# Design review: a minibinder for a Pectobacteriaceae SMI1/KNR4 family protein

The surface covered by the binder spanned a stretch of helix, several strands and the neighbouring loops of an SMI1/KNR4 family protein from Pectobacteriaceae. It mixed aromatic and aliphatic side chains with acidic and basic ones.

Target sequence: MNMITKEDFNKWFMERDSFELNEKKSSLIFSHIQTELGVVLSSELKDFILLSDDQDIAPKRGSDSCLAKYDQGNRIVLIDVLFCSEGIVHYTKMLTKERGNGRCLLVIGADYDENGDAYIVYDLDSESSTYRHVFHWRYHSDPLSVGDGLGFLAPSLKEFLLSPSSREEL

Starting minibinder, 72 residues: GITLEEVEEIYKQAMLKVRELWENDDDIDDEKEKELERLRQIFSKARRSIIKTGVVEVDEDDFQEAVDFIEQ

Modelled complex:
């Protein structure tokens, strides 16, 4: 298993001069997420939260576009933010309440748009064939099914963090 | 006070404004990019505090500065 490293965040803005997380604080954050959402965190997601100092992070200029693979065709999508743990819990509960979440998907980010927001979701169902995959999900209409309402972005959070580019490179 | 929905909308408008500035291919240097990120962090902290505690716990002057930036 490839671990997330600090270099995997090179395309992302975050505060870097005053990281506050330590092992004890991060353990409390992980326990909180697991209790609130009824999930078991992957080691990859724990590393992401720890190495980002549990911040909202955003892509740097020229690195905000990804290719999302849907059954009907690929789409260039934008990544506006990846959420800190409080945001992950908040938005996952919101979408679970509104749409159901039998797939154990966590909302880890957003693709804001004037015509309707979309979300970045991460599969935490350890028995799923798409465990640890990252998807794009257009909130308003789409079912939570791979290829239809879920556009594939990356097979892991690490690969996702490395994937954004300029629109022109896609 | 300000609600989570209001902070989220302000954050969205800030991100869209930043994207607009970058797309105009203006000569944005490293110092301007850092200033834009500082403003984003103010909104991010406001969102985090409202989700966690129900109130905005960021510096009021910093928050107003960021709002003024968006409204330019």
């Amino acid at each position: 298993m490839n671990m997330i490293t600090k270099e995997d965040f090179n395309k992302w803005f975050m505060e870097r001069d005053s990281f506050e997380l330590n092992e004890k604080k991060s353990s409390l954050i992980f326990s909180h997420i697991q209790t609130e959402l009824g999930v078991v965190l992957s080691s990859e997601l724990k590393d992401f939260i720890l190495l980002s100092d549990d911040q909202d992070i955003a892509p740097k200029r020229g690195s905000d576009s990804c290719l999302a693979k849907y059954d009907q065709g690929n789409r260039i999508v934008l990544i506006d933010v990846l959420f800190c743990s409080e945001g992950i819990v908040h938005y996952t509960k919101m979408l679970t309440k509104e749409r159901g979440n039998g797939r154990c998907l966590l909302v880890i980010g957003a693709d804001y748009d004037e015509n309707g927001d979309a979300y970045i979701v991460y599969d935490l169902d350890s028995e799923s064939s798409t465990y640890r995959h990252v998807f794009h999900w257009r909130y308003h209409s789409d079912p939570l099914s791979v290829g239809d309402g879920l556009g594939f972005l990356a097979p892991s959070l690490k690969e996702f963090l490395l994937s954004p580019s300029s629109r022109e490179e896609l | 006070g300000i609600t989570l929905e209001e902070v989220e909308e302000i954050y969205k408008q800030a991100m869209l404004k930043v994207r607009e500035l970058w797309e105009n291919d203006d000569d944005i240097d490293d110092e301007k990019e850092k200033e834009l990120e500082r403003l984003r962090q103010i909104f991010s902290k406001a969102r985090r505090s409202i989700i966690k505690t129900g109130v905005v716990e960021v510096d009021e002057d910093d928050f107003q500065e960021a709002v003024d930036f968006i409204e330019q």

All structures and binding effects described here were computed, and none was measured. Each round edited the template, meaning the best design up to that point. The starting design could not be placed on the target with confidence.

## Round 1: M15K

M15K, in the binder's first helix, moved predicted binding downward. It exchanged a flexible hydrophobic side chain for a positively charged one. Neither version had a reliable placement, so no contact could explain the decline. The starting design remained the template.

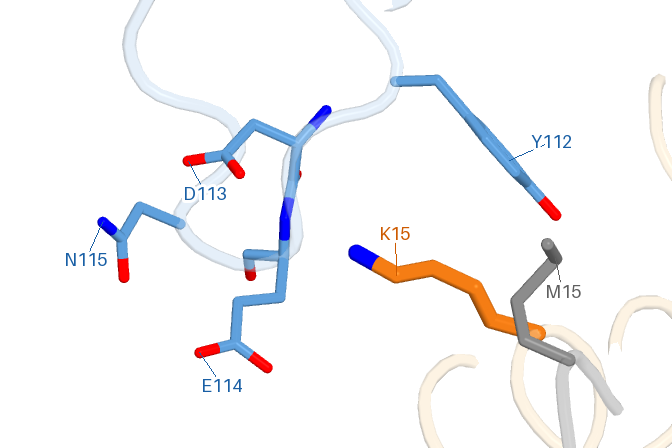
M15K near target Y112, D113, E114 and N115, with the old binder laid onto the new pose, the old side chain gray, the new one orange and target residues blue. Each close-up shows one of several predicted models, with close polar atoms joined by dashes; the text goes by what most predictions agree on, which may be fewer bonds.

## Round 2: K52R

Taken alone, K52R in the second helix was predicted to bind about as tightly as the template. The swap preserved the positive charge, and the binder's position remained unresolved. The edit was not kept.

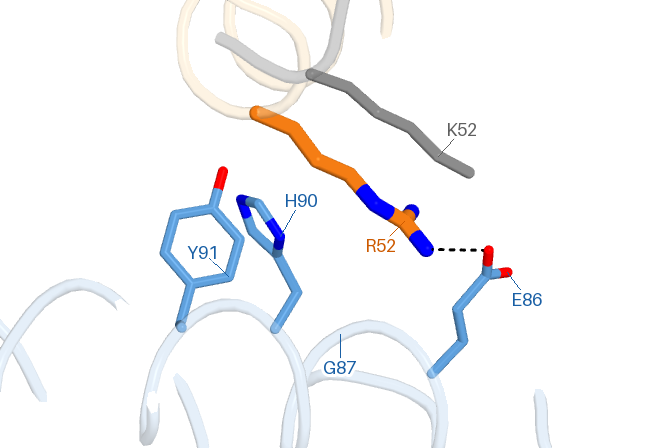
K52R near target E86, G87, H90 and Y91, with the old binder laid onto the new pose.

## Round 3: L4F

The computed verdict on L4F was reduced binding. It put an aromatic ring in the loop near the binder's N-terminus. With no trustworthy complex before or after, the cause stayed unclear, and leucine was retained.

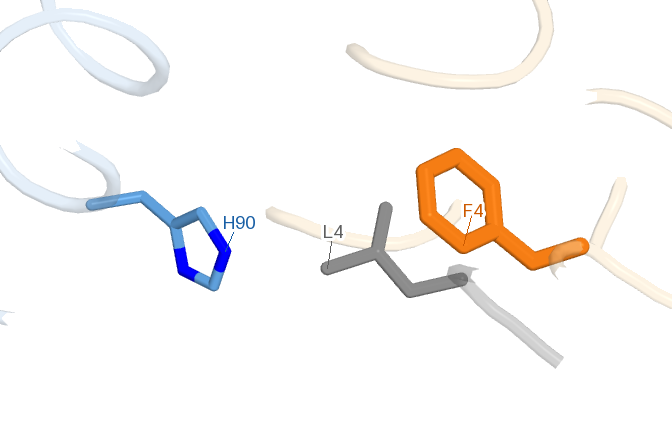
L4F shown with target H90.

## Round 4: M15F

Introducing M15F into the first helix increased the binder's predicted affinity. The binder now took a well-defined position, with F15 resting against target D80, V81 and Y112. A rigid, nonpolar ring probably fitted this patch better than flexible methionine or charged lysine. This variant became the template.

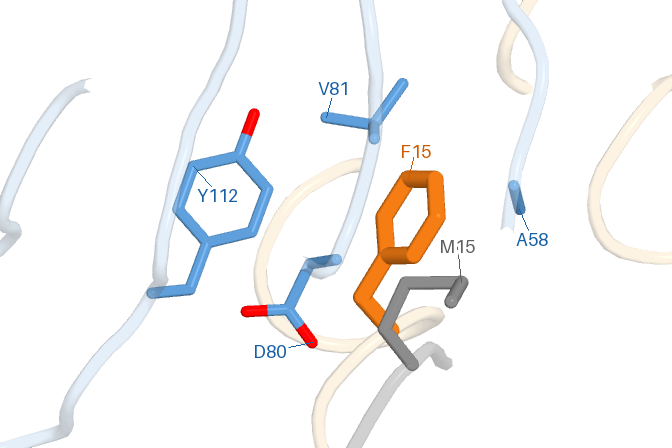
M15F shown with target A58, D80, V81 and Y112.

## Round 5: I50L

I50L, in the second helix, rendered the modelled binder far less sticky toward the target. I50 had made no consistent target contact, yet its isomer left the placement uncertain. The contacts did not explain this, though altered branching may have disturbed the binder's own packing. Isoleucine stayed.

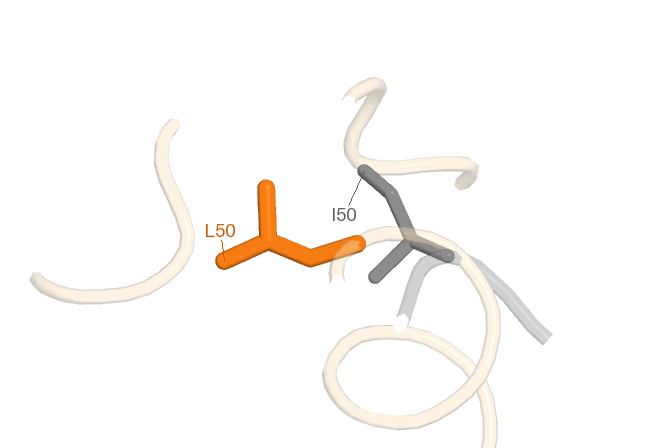
I50L, with no target residue close enough to be drawn.

## Round 6: F15Y

With F15Y, the direction of predicted binding was steeply downward. F15 had lain against target D80, V81 and Y112, and adding a hydroxyl cost the binder its defined position. The patch may have lacked room for that group, or a suitable hydrogen-bond partner. The edit was dropped.

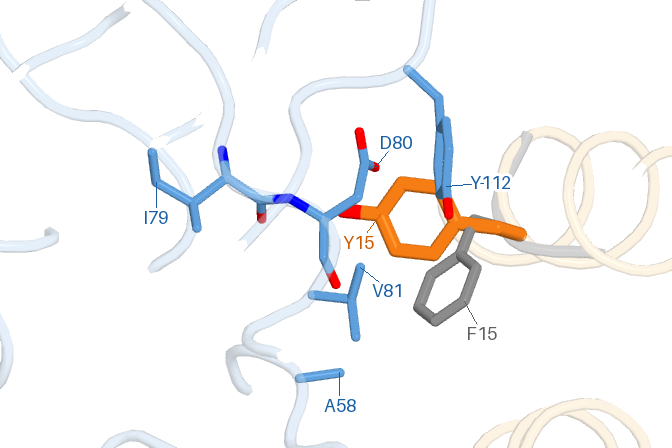
F15Y laid onto the earlier design's pose, with target A58, I79, D80, V81 and Y112.

## Round 7: L16Y

On its own, L16Y in the first helix was expected to bind far less tightly than the template. Binder L16 had leaned on target Y112, whereas the variant could not be placed reliably. A broad, rigid ring may have been hard to accommodate there. The template was unchanged.

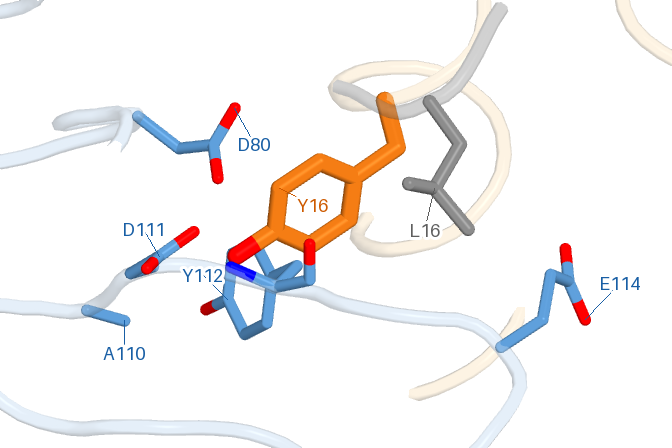
L16Y laid onto the earlier design's pose, with target D80, A110, D111, Y112 and E114.

## Round 8: F15A

The verdict on F15A was greatly reduced binding in the prediction. Alanine removed the ring that had met target D80, V81 and Y112, and no convincing complex remained. Together with methionine, lysine and tyrosine, this suggested a need for a ring without a polar tip. F15 was kept.

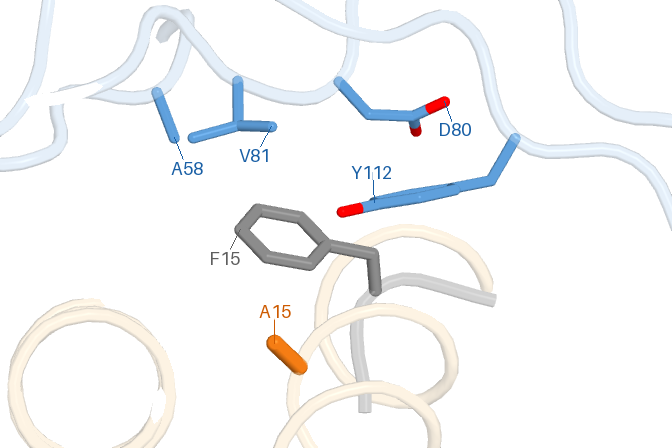
F15A laid onto the earlier design's pose, with target A58, D80, V81 and Y112.

## Round 9: S44E

Introducing S44E into the second helix sharply decreased predicted affinity. Binder S44 had sat against target D56 and hydrogen-bonded to it, while the variant had no dependable placement. A longer, negative side chain beside that aspartate probably brought both crowding and repulsion. Serine stayed.

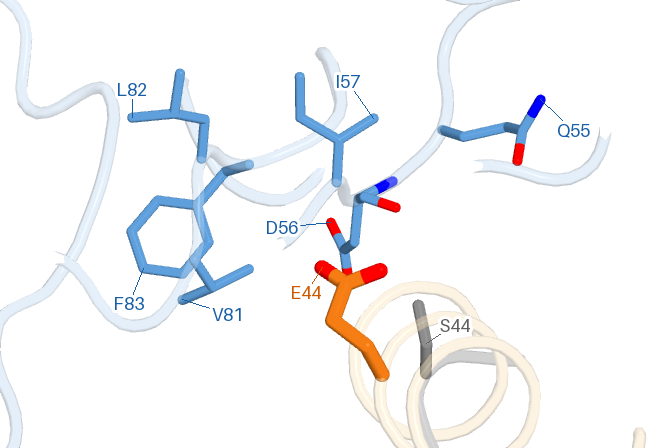
S44E laid onto the earlier design's pose, with target Q55, D56, I57, V81, L82 and F83.

## Round 10: L4M

L4M made the binder less sticky toward the target in the model. L4 had only grazed target H90, and methionine found no lasting contact, but the whole binder shifted. Its R40 gained a hydrogen bond to the backbone of target D80. Meanwhile, binder Y11 lost its hydrogen bond to target D56, and binder K12 and F15 drew away from target D117 and V81, respectively. Those losses plausibly outweighed the gain, and the edit was dropped.

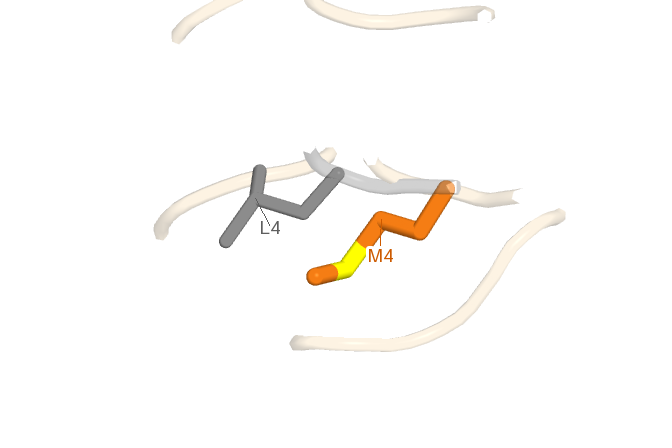
L4M, with the old binder laid onto the new pose and no target residue close enough to be drawn.

## Round 11: E33D

E33D, in the second helix, moved predicted binding upward. E33 had touched target F13 and hydrogen-bonded to the backbone of target R61. The shorter aspartate instead lay against R61 and formed a salt bridge with it. Binder D30 also gained a salt bridge to R61, while binder W22 lost its backbone hydrogen bond there. Better charge pairing around this loop arginine may have driven the gain. The edit was carried forward.

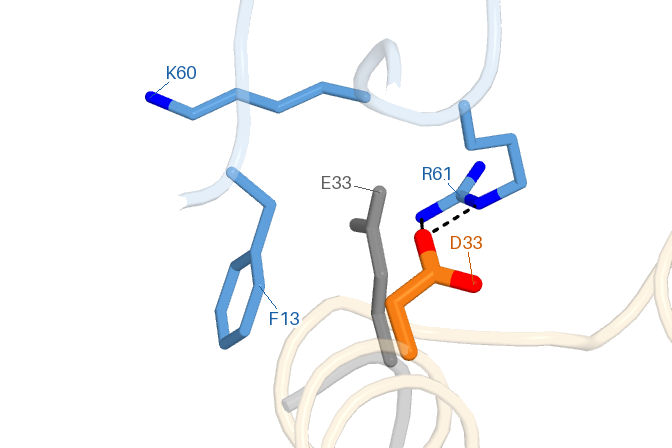
E33D shown with target F13, K60 and R61.

## Round 12: R19H

Taken alone, R19H in the first helix was predicted to bind far less tightly than the template. R19 had rested on target L78, formed a salt bridge with target D80 and hydrogen-bonded to the backbone of target Y112. Histidine still touched L78 but otherwise engaged only target D64, through packing and a hydrogen bond.

The binder shifted, and its E8 lost hold of target H90 and Y91. New contacts from binder K12, Q41 and S44 apparently did not compensate. This acidic area probably needed arginine's reach and charge, and R19 stayed.

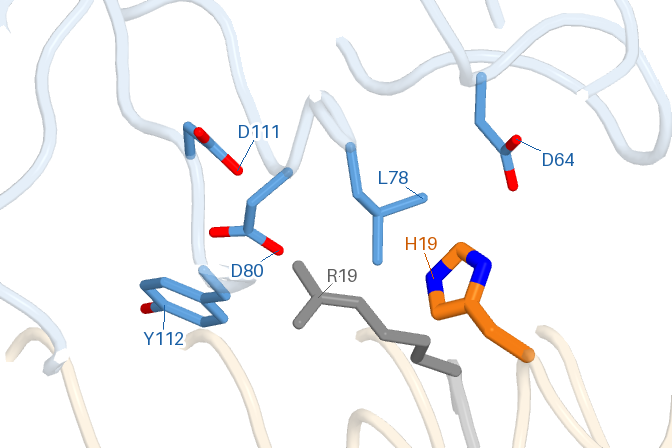
R19H shown with target D64, L78, D80, D111 and Y112.

## Round 13: L16A

The computed verdict on L16A was much weaker binding. Trimming the leucine that had met target Y112 left the binder without a secure placement. Alanine was perhaps too short to reach that loop, where tyrosine had been too bulky. The edit was discarded.

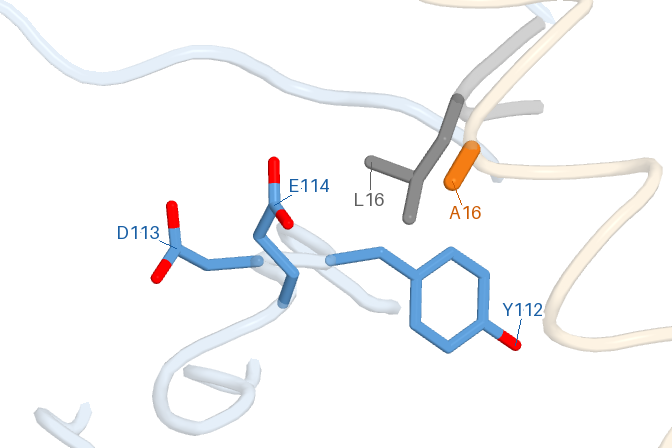
L16A laid onto the earlier design's pose, with target Y112, D113 and E114.

## Round 14: L16R, E37D and T53N

Introducing L16R, E37D and T53N together increased predicted affinity. Binder position 16 traded contact with target Y112 for contact with target E114, in an acidic loop that could suit a long, flexible, positive side chain. In the second helix, D37 touched target F13 as E37 had, and position 53 made no regular target contact in either form.

Around target R61, binder W22, D25 and D33 gained hydrogen bonds involving backbone atoms, while binder D30 and D33 lost their salt bridges. Binder K12 also lost a hydrogen bond to the backbone of target D113. No edit could be credited individually, and all three entered the template.

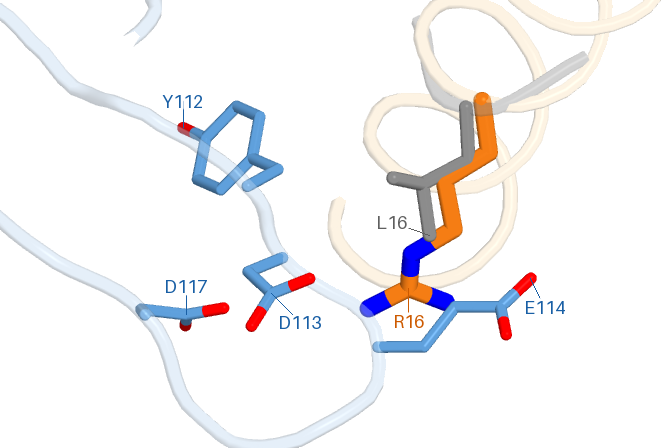
L16R shown with target Y112, D113, E114 and D117.

## Round 15: D33E

The reversal D33E rendered the modelled binder far less sticky. Both residues touched target F13 and R61 and hydrogen-bonded to the R61 backbone, so their own contacts did not explain the drop. Nearby, binder W22 moved from target D64 to target F13, and binder I28 lost its packing against R61. The longer side chain may have unsettled its neighbours. As in round 11, aspartate was favored, and it stayed.

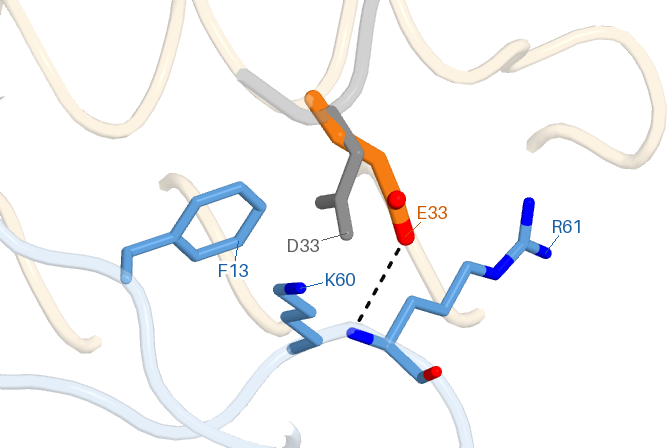
D33E shown with target F13, K60 and R61.

## Round 16: K34E

For K34E, in the second helix, the direction of predicted binding was upward. Glutamate preserved lysine's contact with target F13 and added a salt bridge to target R16, so the charge reversal probably turned repulsion into attraction. The gain came although the binder's own R16 parted from target E114, its W22 left target D64, and its D33 lost the hydrogen bond to the target R61 backbone. This variant became the template.

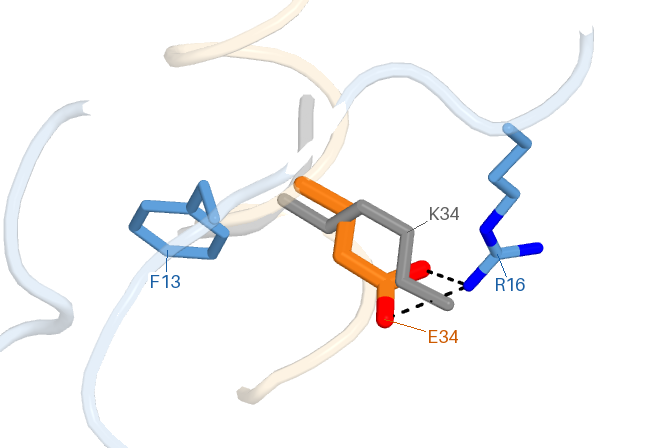
K34E shown with target F13 and R16.

## Round 17: E20R

By itself, E20R in the first helix was expected to bind far less tightly than the template. E20 had no stable target partner, whereas R20 formed a salt bridge with target E114. Binder R16 and I51 also gained contact with target E114 and E86, respectively. However, binder R19 picked up a salt bridge with target D111 while losing the one with target D64 and its hydrogen bond to the target I79 backbone. Redirecting R19 may have cost more than the new contacts supplied. The edit was rejected.

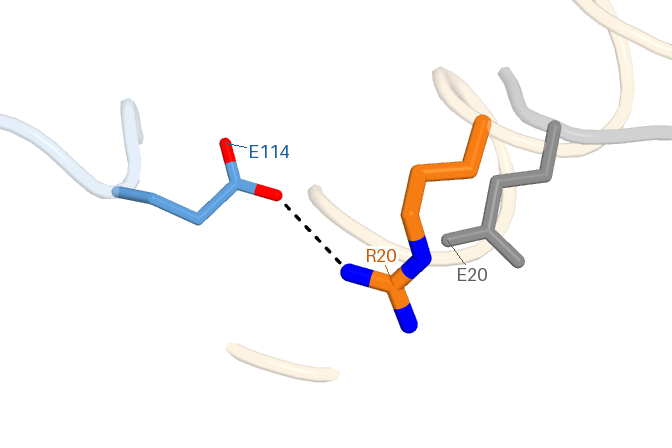
E20R shown with target E114.

## The final design

The best design was the template from round 16, carrying M15F, L16R, E33D, K34E, E37D and T53N. It was predicted to bind far better than the start, with a confidently modelled interface.

Final sequence: GITLEEVEEIYKQAFRKVRELWENDDDIDDEKDEELDRLRQIFSKARRSIIKNGVVEVDEDDFQEAVDFIEQ

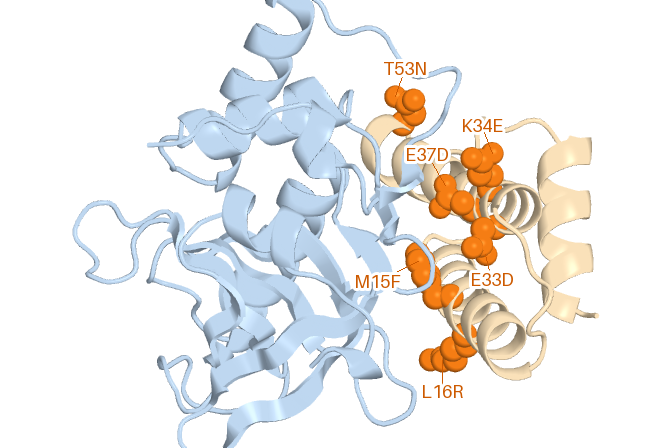
The whole final complex, with the target pale blue, the binder pale orange and side chains that differ from the start as orange spheres.

## What this target wants from a binder

On the first helix, the predictions favored phenylalanine at 15, against target D80, V81 and Y112, and arginine at 19, pairing with target D64 and D80. Position 16 accepted leucine or, within a combined edit, arginine. On the second helix, they favored a short acid at 33 for target R61, glutamate at 34 for target R16, and a small hydrogen-bonding serine at 44 for target D56. Binder positions 33, 34 and 37 also gathered around target F13.

Other modelled contacts went largely untested. Binder E8, Y11 and K12 met target Y91, D56 and D117, respectively, and binder W22 and I28 lay against target R61. Binder K45, R47, R48 and K52 offered positive charges to the target acids E15, D54, D56 and E86.

The predictions disfavored small, flexible or polar replacements at binder position 15, alanine or tyrosine at 16, histidine at 19, and glutamate at 33 or 44. They also favored leaving L4, E20 and I50 in place despite their scant target contact: an edit that added a salt bridge could still lower predicted affinity when established contacts were lost alongside it.